Student: What is the target, and where does the antibody Fv sit on it?

Tutor: It is a bacterial protein with a saccharopine dehydrogenase NADP-binding domain, and the site consists mostly of helices, with some loop residues. The structures and binding effects discussed here are all computed, not measured.

Student: The target sequence is: MKFLVLGAGAQGSACAFDLLQRPEVERVVLADLDVNEPKSFLKPFLGGVLDVLTLDATDHVAVRNAMENVDGVASALPYYFNLDMTRLAIESKSNFCDLGGNTEIVDRQREMTVEAEEQYVSVVPDCGLAPGMVNILAKGEI

The starting Fv, numbered sequentially along each chain, is: VH: EVQLQQSGAELVRPGALVKLSCKASGFSLAFRFLHWVKQRPEQGLEWIGWIHPDMGRTIYDPRFRGKASITADTSSNTAYLQLSSLTSEDAAVYYCATPDPDFPTAIRYWGQGTTLTVSA VL: DIQMTQSPSSLFASLGGKVTITCKASQDILKFLAWFQHKPGKGPRLLIHYPSDSVPGIPSRFSGSGSGRDYSFSISNLEPEDIATYYCLQYSSHKTFGGGTKLEIK

A model of the two together, with the target as the first chain:
């Protein structure tokens, strides 16, 4: 399975690391505006299972293109990205989870459940950081 | 209530520089995208760019790079649009606008507009 | 750079009737399209976004649809207050307004 992690801060880097520990994971793409200095604990995986990607989350076309190449997306971006990232994940038929941070946005993401189910896509907003997040994304592929 | 209050009309000379203001109330400008939009009477609406102070980012449409400068002062909850090397093409109404909290990239709330006149 | 082609540039319609305005993008904008009403002396008013989602307080006679490059906006049961200029906005990559449609009602 292949994964995209949006946001290379502390939480996104931790999510990427946890995904890299799983034997079924073929590739993790860690995306942020600045990916020149990955966290030290990720460096052993670069050029193997881990790739980095400079990606602007406000450029929806670029994000859509990145999502089409993976099976699951984990977002550690600020909460105000979560609704648009969910829309893009459903359009790309990629499983999606994020860290929440705003009740009204989470409620709107849950209203997209019918569209997500029609595309066989799992959307899990306000998911706790790994291990819960990783297990949800990995199992959403059935 | 979300409100954007813009500075008053400006009459300026060609080649001059002007700085327009947009004061926000009912929300913190620090955590929102704030957009500037130009409207000429016969030519419709043109997006200039946005600022997001928490992200530390400012983005411009290519047509306005070198013409427009967008800044913000989060302590006064005020955004600014600076226009340089003014010509008759810059005479327009300028709007500031901000998205809904639920849709941070969608523009919803608009200021009343500031009319800029450029005359010799 | 995404170009937006809005049609028609002007419309005449009757009270109680229906009008449809279209916008075509130069590339796929992934449904990130909004529609605005603009009256002289006021800021634009957001009506519809993503391309069919209503904004709170906007009458249900305003509707939007579309996908890919092709989007439509309709006003049914036209009322005198609908006299305005209408704009689409793509917000998928940067922001680009359509050229506008001036609606007049007779």
């Amino acid at each position: 399975m292949k994964f995209l992690v949006l946001g290379a801060g502390a939480q996104g880097s931790a999510c990427a690391f946890d995904l890299l520990q799983r034997p079924e994971v073929e590739r993790v793409v860690l995306a942020d505006l600045d990916v020149n200095e990955p966290k030290s604990f990720l460096k052993p995986f670069l050029g193997g299972v881990l790739d980095v990607l400079t990606l602007d989350a406000t450029d929806h076309v670029a994000v859509r293109n990145a999502m089409e190449n993976v099976d699951g997306v984990a977002s550690a971006l600020p909460y105000y990205f979560n609704l648009d990232m969910t829309r893009l994940a459903i359009e790309s038929k990629s499983n999606f989870c994020d860290l929440g941070g705003n009740t009204e946005i989470v409620d709107r993401q849950r209203e997209m459940t019918v569209e997500a189910e029609e595309q066989y896509v799992s959307v899990v907003p306000d998911c706790g950081l790994a291990p819960g997040m990783v297990n949800i994304l990995a199992k959403g592929e059935i | 209530e979300v409100q954007l209050q813009q500075s008053g009309a400006e009459l300026v000379r060609p080649g001059a520089l002007v700085k327009l203001s947009c004061k926000a109330s009912g929300f913190s400008l620090a955590f929102r995208f704030l957009h500037w939009v130009k409207q000429r009477p016969e030519q419709g609406l043109e997006w200039i760019g946005w600022i997001h102070p928490d992200m530390g980012r400012t983005i411009y449409d290519p047509r306005f790079r070198g013409k427009a400068s967008i800044t913000a002062d989060t302590s006064s909850n005020t955004a600014y649009l600076q226009l340089s090397s003014l010509t008759s093409e810059d005479a327009a109404v300028y709007y500031c606008a901000t998205p809904d909290p639920d849709f941070p990239t969608a523009i919803r709330y608009w200021g009343q507009g500031t009319t800029l006149t450029v005359s010799a | 750079d995404i170009q937006m082609t809005q049609s028609p540039s002007s419309l005449f319609a009757s009270l109680g009737g229906k009008v449809t305005i279209t916008c075509k993008a130069s590339q796929d904008i992934l449904k990130f399209l909004a529609w605005f009403q603009h009256k002289p002396g006021k800021g634009p008013r957001l009506l519809i976004h993503y391309p069919s989602d209503s904004v709170p307080g906007i009458p249900s006679r305003f509707s939007g649809s579309g996908s890919g490059r092709d989007y439509s906006f309709s006003i049914s049961n036209l009322e005198p207050e609908d006299i305005a200029t209408y704009y689409c906005l793509q917000y998928s990559s940067h922001k680009t307004f359509g050229g506008g449609t001036k609606l007049e009602i007779k």

What does heavy Phe33Leu + light Leu30Trp do?

Tutor: It ranks far worse. In the starting design, heavy Phe33 in CDR-H1 rests against target Thr58 and Tyr80, and light Leu30 in CDR-L1 against target Val61 and Arg64. The variant cannot be placed reliably, so either the lost ring or the added bulk could be responsible.

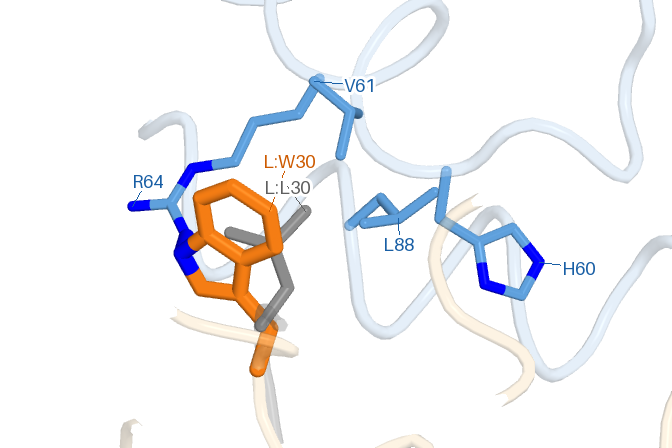
Light Leu30Trp near target His60, Val61, Arg64 and Leu88, with the old side chain gray, the new one orange and the target blue. Dashes in these pictures mark polar contacts in a single prediction; the text follows the consensus of the predictions, so the two can differ.

Student: And light Asp53Glu, in CDR-L2?

Tutor: That is predicted to be beneficial and becomes the baseline. Aspartate forms a salt bridge with target Arg87, while glutamate reaches both Arg87 and Arg108. The extra methylene probably gives the same charge better reach, although heavy Arg57 loses its salt bridge to target Asp56.

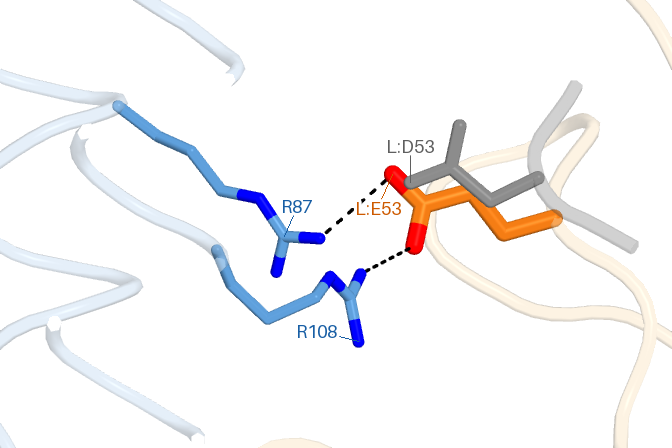
Light Asp53Glu with target Arg87 and Arg108.

Student: How does light Leu30Tyr + light Tyr91Lys fare?

Tutor: By the model, it is far less likely to bind. It replaces the leucine against target Val61 and Arg64, along with a CDR-L3 tyrosine that touches target His60 and hydrogen-bonds to it through the backbone. No dependable structure emerges. Both variants with an aromatic at light 30 fare badly, but neither isolates it.

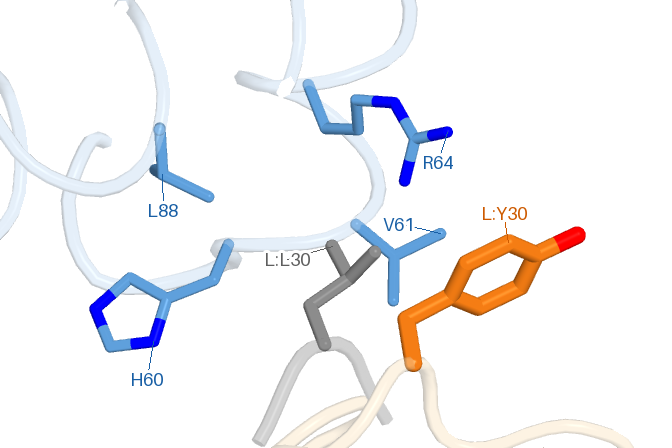
Light Leu30Tyr, overlaid on the baseline pose, with target His60, Val61, Arg64 and Leu88.

Student: What about heavy Asp102Ser + light Ser92Phe?

Tutor: This step ranks far worse. Heavy Asp102 in CDR-H3 sits near the like charge of target Glu104, and light Ser92 shares a backbone-to-backbone hydrogen bond with target His60. The new arrangement is uncertain. Removing a repulsion should help, so I suspect the phenyl ring crowds that close backbone approach.

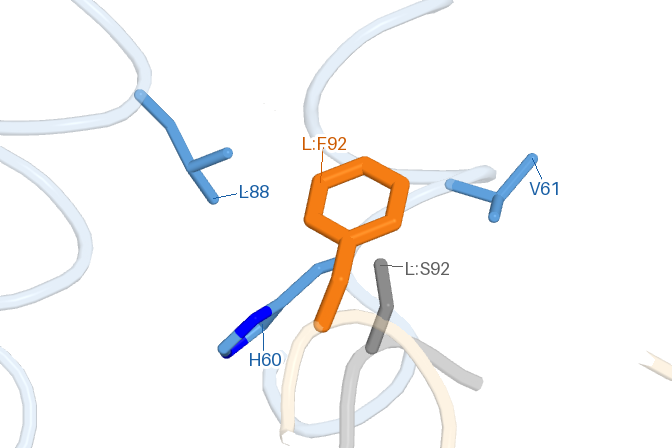
Light Ser92Phe with target His60, Val61 and Leu88.

Student: Does heavy Pro101Glu change anything?

Tutor: It is predicted to be neutral, so the baseline stands. This CDR-H3 proline has no stable target contact, whereas glutamate hydrogen-bonds to target Tyr79. Heavy Thr105 also gains contacts with target His60 and Asp84, but heavy Pro104 leaves target Ile105. The gains and losses may cancel.

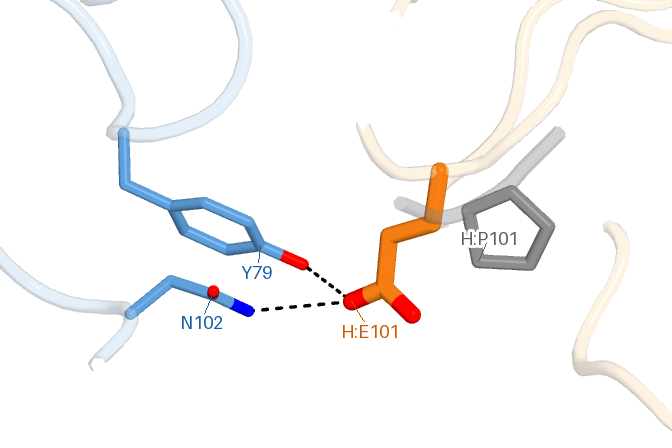
Heavy Pro101Glu with target Tyr79 and Asn102.

Student: What happens with heavy Thr105Ile + light Ser93Ile?

Tutor: The pair is far inferior by the score. Heavy Thr105 only grazes target Asp84 and Arg87 in the baseline, and isoleucine holds no lasting contact. Light Ser93 trades its hydrogen bond to target Asp59 for simple packing. Both substitutions remove a hydroxyl near a carboxylate, which plausibly outweighs the restored salt bridge from heavy Arg57 to target Asp56.

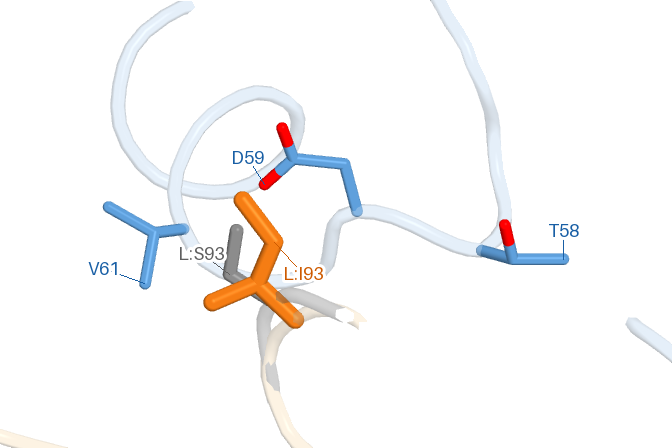
Light Ser93Ile with target Thr58, Asp59 and Val61.

Student: And heavy Phe33Tyr + light Phe32Tyr?

Tutor: It ranks about the same and is not kept. Light Tyr32 preserves the ring's contacts with target His60, Asp84 and Leu88 and adds a hydrogen bond to Asp84. Heavy Tyr33 keeps target Thr58 but loses Tyr80 and Phe81, so one substitution may offset the other.

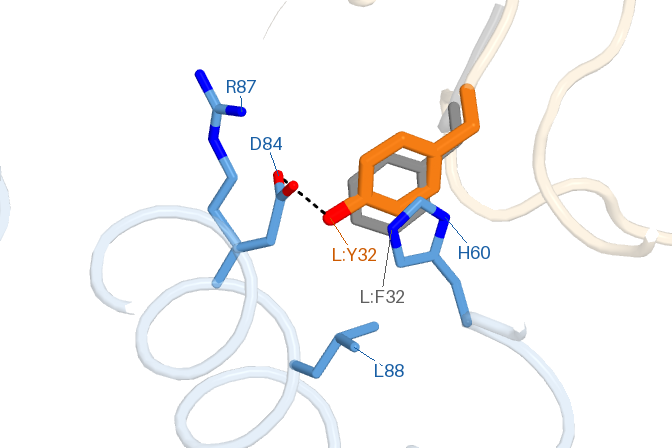
Light Phe32Tyr with target His60, Asp84, Arg87 and Leu88.

Student: How about heavy Pro104Trp + light Phe32Asn?

Tutor: The predicted effect is strongly deleterious. In the baseline, heavy Pro104 touches target Ile105, and light Phe32 covers target His60, Asp84 and Leu88. The variant has no trustworthy placement. Swapping a compact, rigid loop residue for an indole could be costly, as could losing the light-chain ring.

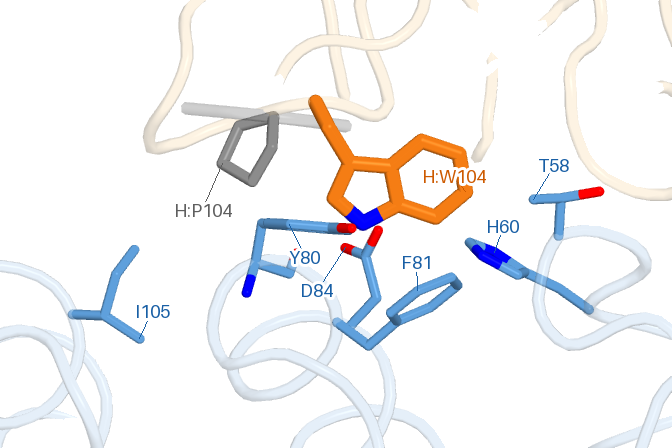
Heavy Pro104Trp with target Thr58, His60, Tyr80, Phe81, Asp84 and Ile105.

Student: What comes of heavy Phe103Tyr + light Phe32Tyr?

Tutor: The ranking hardly moves, and the baseline stays. Heavy Tyr103 still lies against target Arg108 and now hydrogen-bonds to it. Light Tyr32 again bonds to target Asp84 but loses Leu88. The new bonds may only repay the cost of taking the hydroxyls out of water.

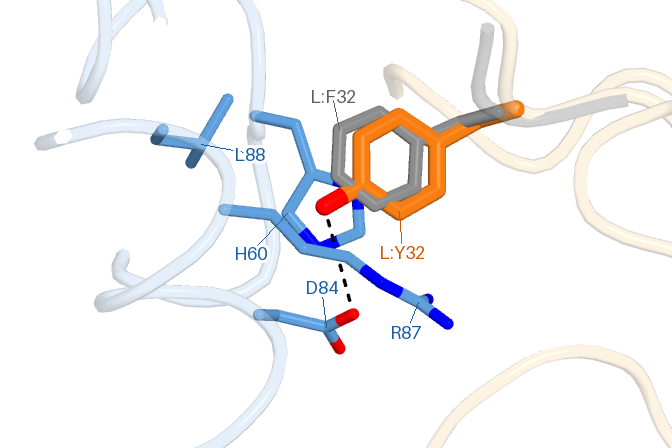
Light Phe32Tyr among target His60, Asp84, Arg87 and Leu88.

Student: What about heavy Met55Leu + heavy Asp102Ala + light Ser93Lys?

Tutor: This combination is superior by the score, and all three carry forward. In CDR-H2, heavy Leu55 touches target Tyr80 as well as methionine's partner, Phe81. Heavy Ala102 removes the repulsion with target Glu104 and contacts target Arg108. Light Lys93 replaces the hydrogen bond to target Asp59 with a salt bridge. Each looks chemically suitable, but neighboring contacts also rearrange and none can be credited alone.

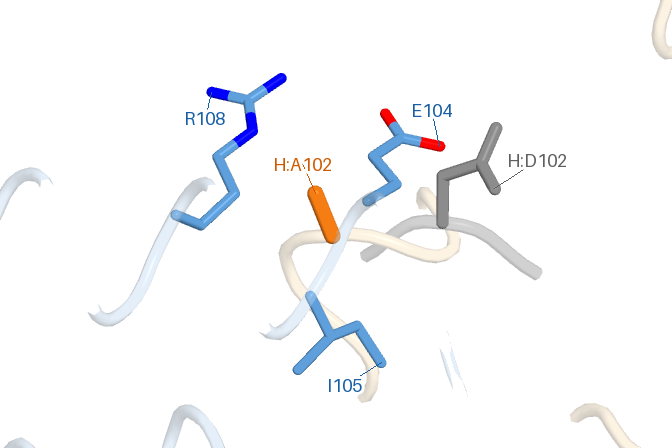
Heavy Asp102Ala with target Glu104, Ile105 and Arg108.

Student: And light Tyr50Ser?

Tutor: It ranks far worse. This CDR-L2 tyrosine lies against target Arg87, which serine scarcely reaches, and light Lys31 loses its salt bridge to target Glu91. As the substitution stands alone, the tyrosine clearly matters to the prediction, probably by giving the arginine a broad, flat surface.

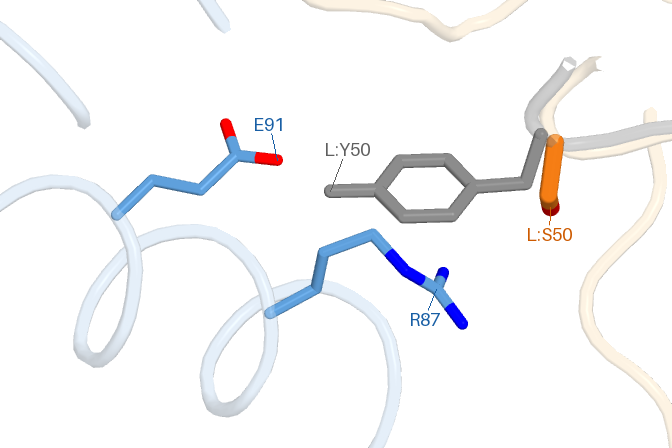
Light Tyr50Ser with target Arg87 and Glu91.

Student: How does heavy Thr105Asp + light Asp28Arg + light Tyr50Phe do?

Tutor: The model makes it much less likely to bind. Heavy Asp105 puts a negative charge beside target Asp84, where threonine has a hydrogen bond. Light Arg28 gives up aspartate's salt bridge with target Arg64. The pose shifts, and light Lys31 again loses target Glu91. Light Phe50 still contacts target Arg87, so the two charge mismatches are the likelier causes.

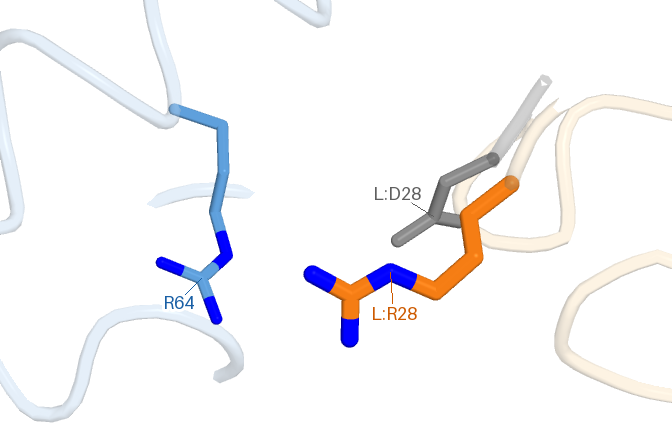
Light Asp28Arg with target Arg64.

Student: What does heavy Arg32Ser + light Ser92Ala do?

Tutor: It ranks better and becomes the baseline. Neither residue at heavy 32, in CDR-H1, holds a target contact, though neighboring Phe33 regains target Tyr80. Light Ala92 keeps the backbone-to-backbone bond with target His60 while losing a second hydrogen bond to it. These contacts do not clearly explain the gain.

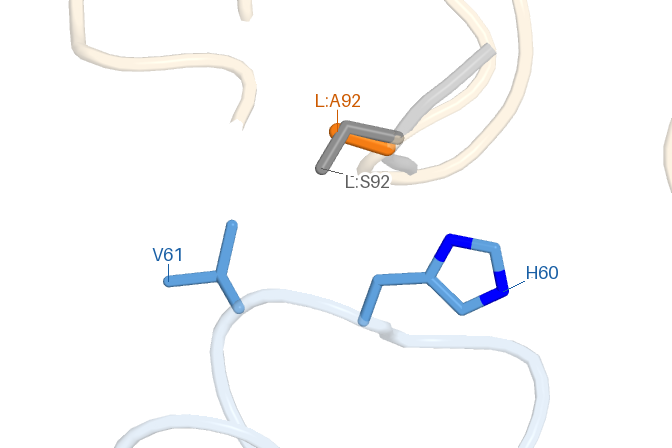
Light Ser92Ala with target His60 and Val61.

Student: And heavy Phe33Ser + heavy Phe103Tyr + light Ala92Arg?

Tutor: That is predicted to be strongly deleterious. It removes the ring against target Thr58 and Tyr80, alters the one against target Leu83 and Arg108, and adds bulk beside target His60. The complex cannot be modelled with confidence. Heavy Tyr103 is tolerated in an earlier pair, so the other two substitutions are more suspect.

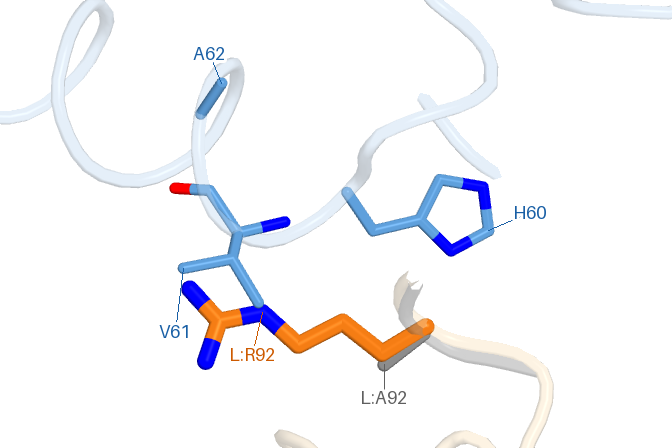
Light Ala92Arg, overlaid on the baseline pose, with target His60, Val61 and Ala62.

Student: Which design is best overall?

Tutor: The one with heavy Arg32Ser + Met55Leu + Asp102Ala and light Asp53Glu + Ser92Ala + Ser93Lys. It ranks far better than the start and has a confidently predicted interface, though light Glu53 bridges only target Arg87 there.

Its sequence is: VH: EVQLQQSGAELVRPGALVKLSCKASGFSLAFSFLHWVKQRPEQGLEWIGWIHPDLGRTIYDPRFRGKASITADTSSNTAYLQLSSLTSEDAAVYYCATPDPAFPTAIRYWGQGTTLTVSA VL: DIQMTQSPSSLFASLGGKVTITCKASQDILKFLAWFQHKPGKGPRLLIHYPSESVPGIPSRFSGSGSGRDYSFSISNLEPEDIATYYCLQYAKHKTFGGGTKLEIK

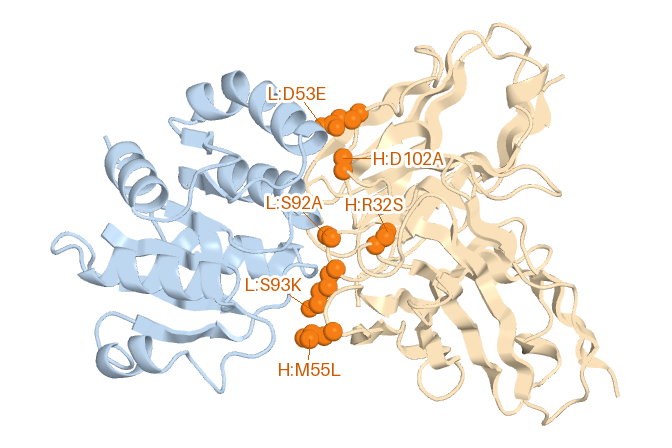
The final complex, with the target pale blue, the binder pale orange and side chains that differ from the start as orange spheres.

Student: So what does this target want from a binder?

Tutor: The predictions favor aromatic rings at light 50 against target Arg87, light 32 over target His60 and Leu88, heavy 33 against target Thr58 and Tyr80, and heavy 103 against target Leu83 and Arg108. Only light 50 is tested alone. Heavy Trp50, heavy Pro104 and light Leu30 supply further packing.

They also favor complementary charges: light Glu53 for target Arg87, light Lys31 for target Glu91, light Lys93 for target Asp59 and heavy Arg57 for target Asp56. Heavy 105 seems to suit threonine, bonding to target Asp84, and light 92 a small residue that lets the backbone meet target His60.

The model tends to disfavor shrinking the rings, adding bulk at light 30, light 92 or heavy 104, and placing like charges near target Arg64, Asp84 or Glu104, though most of that evidence comes from combined substitutions.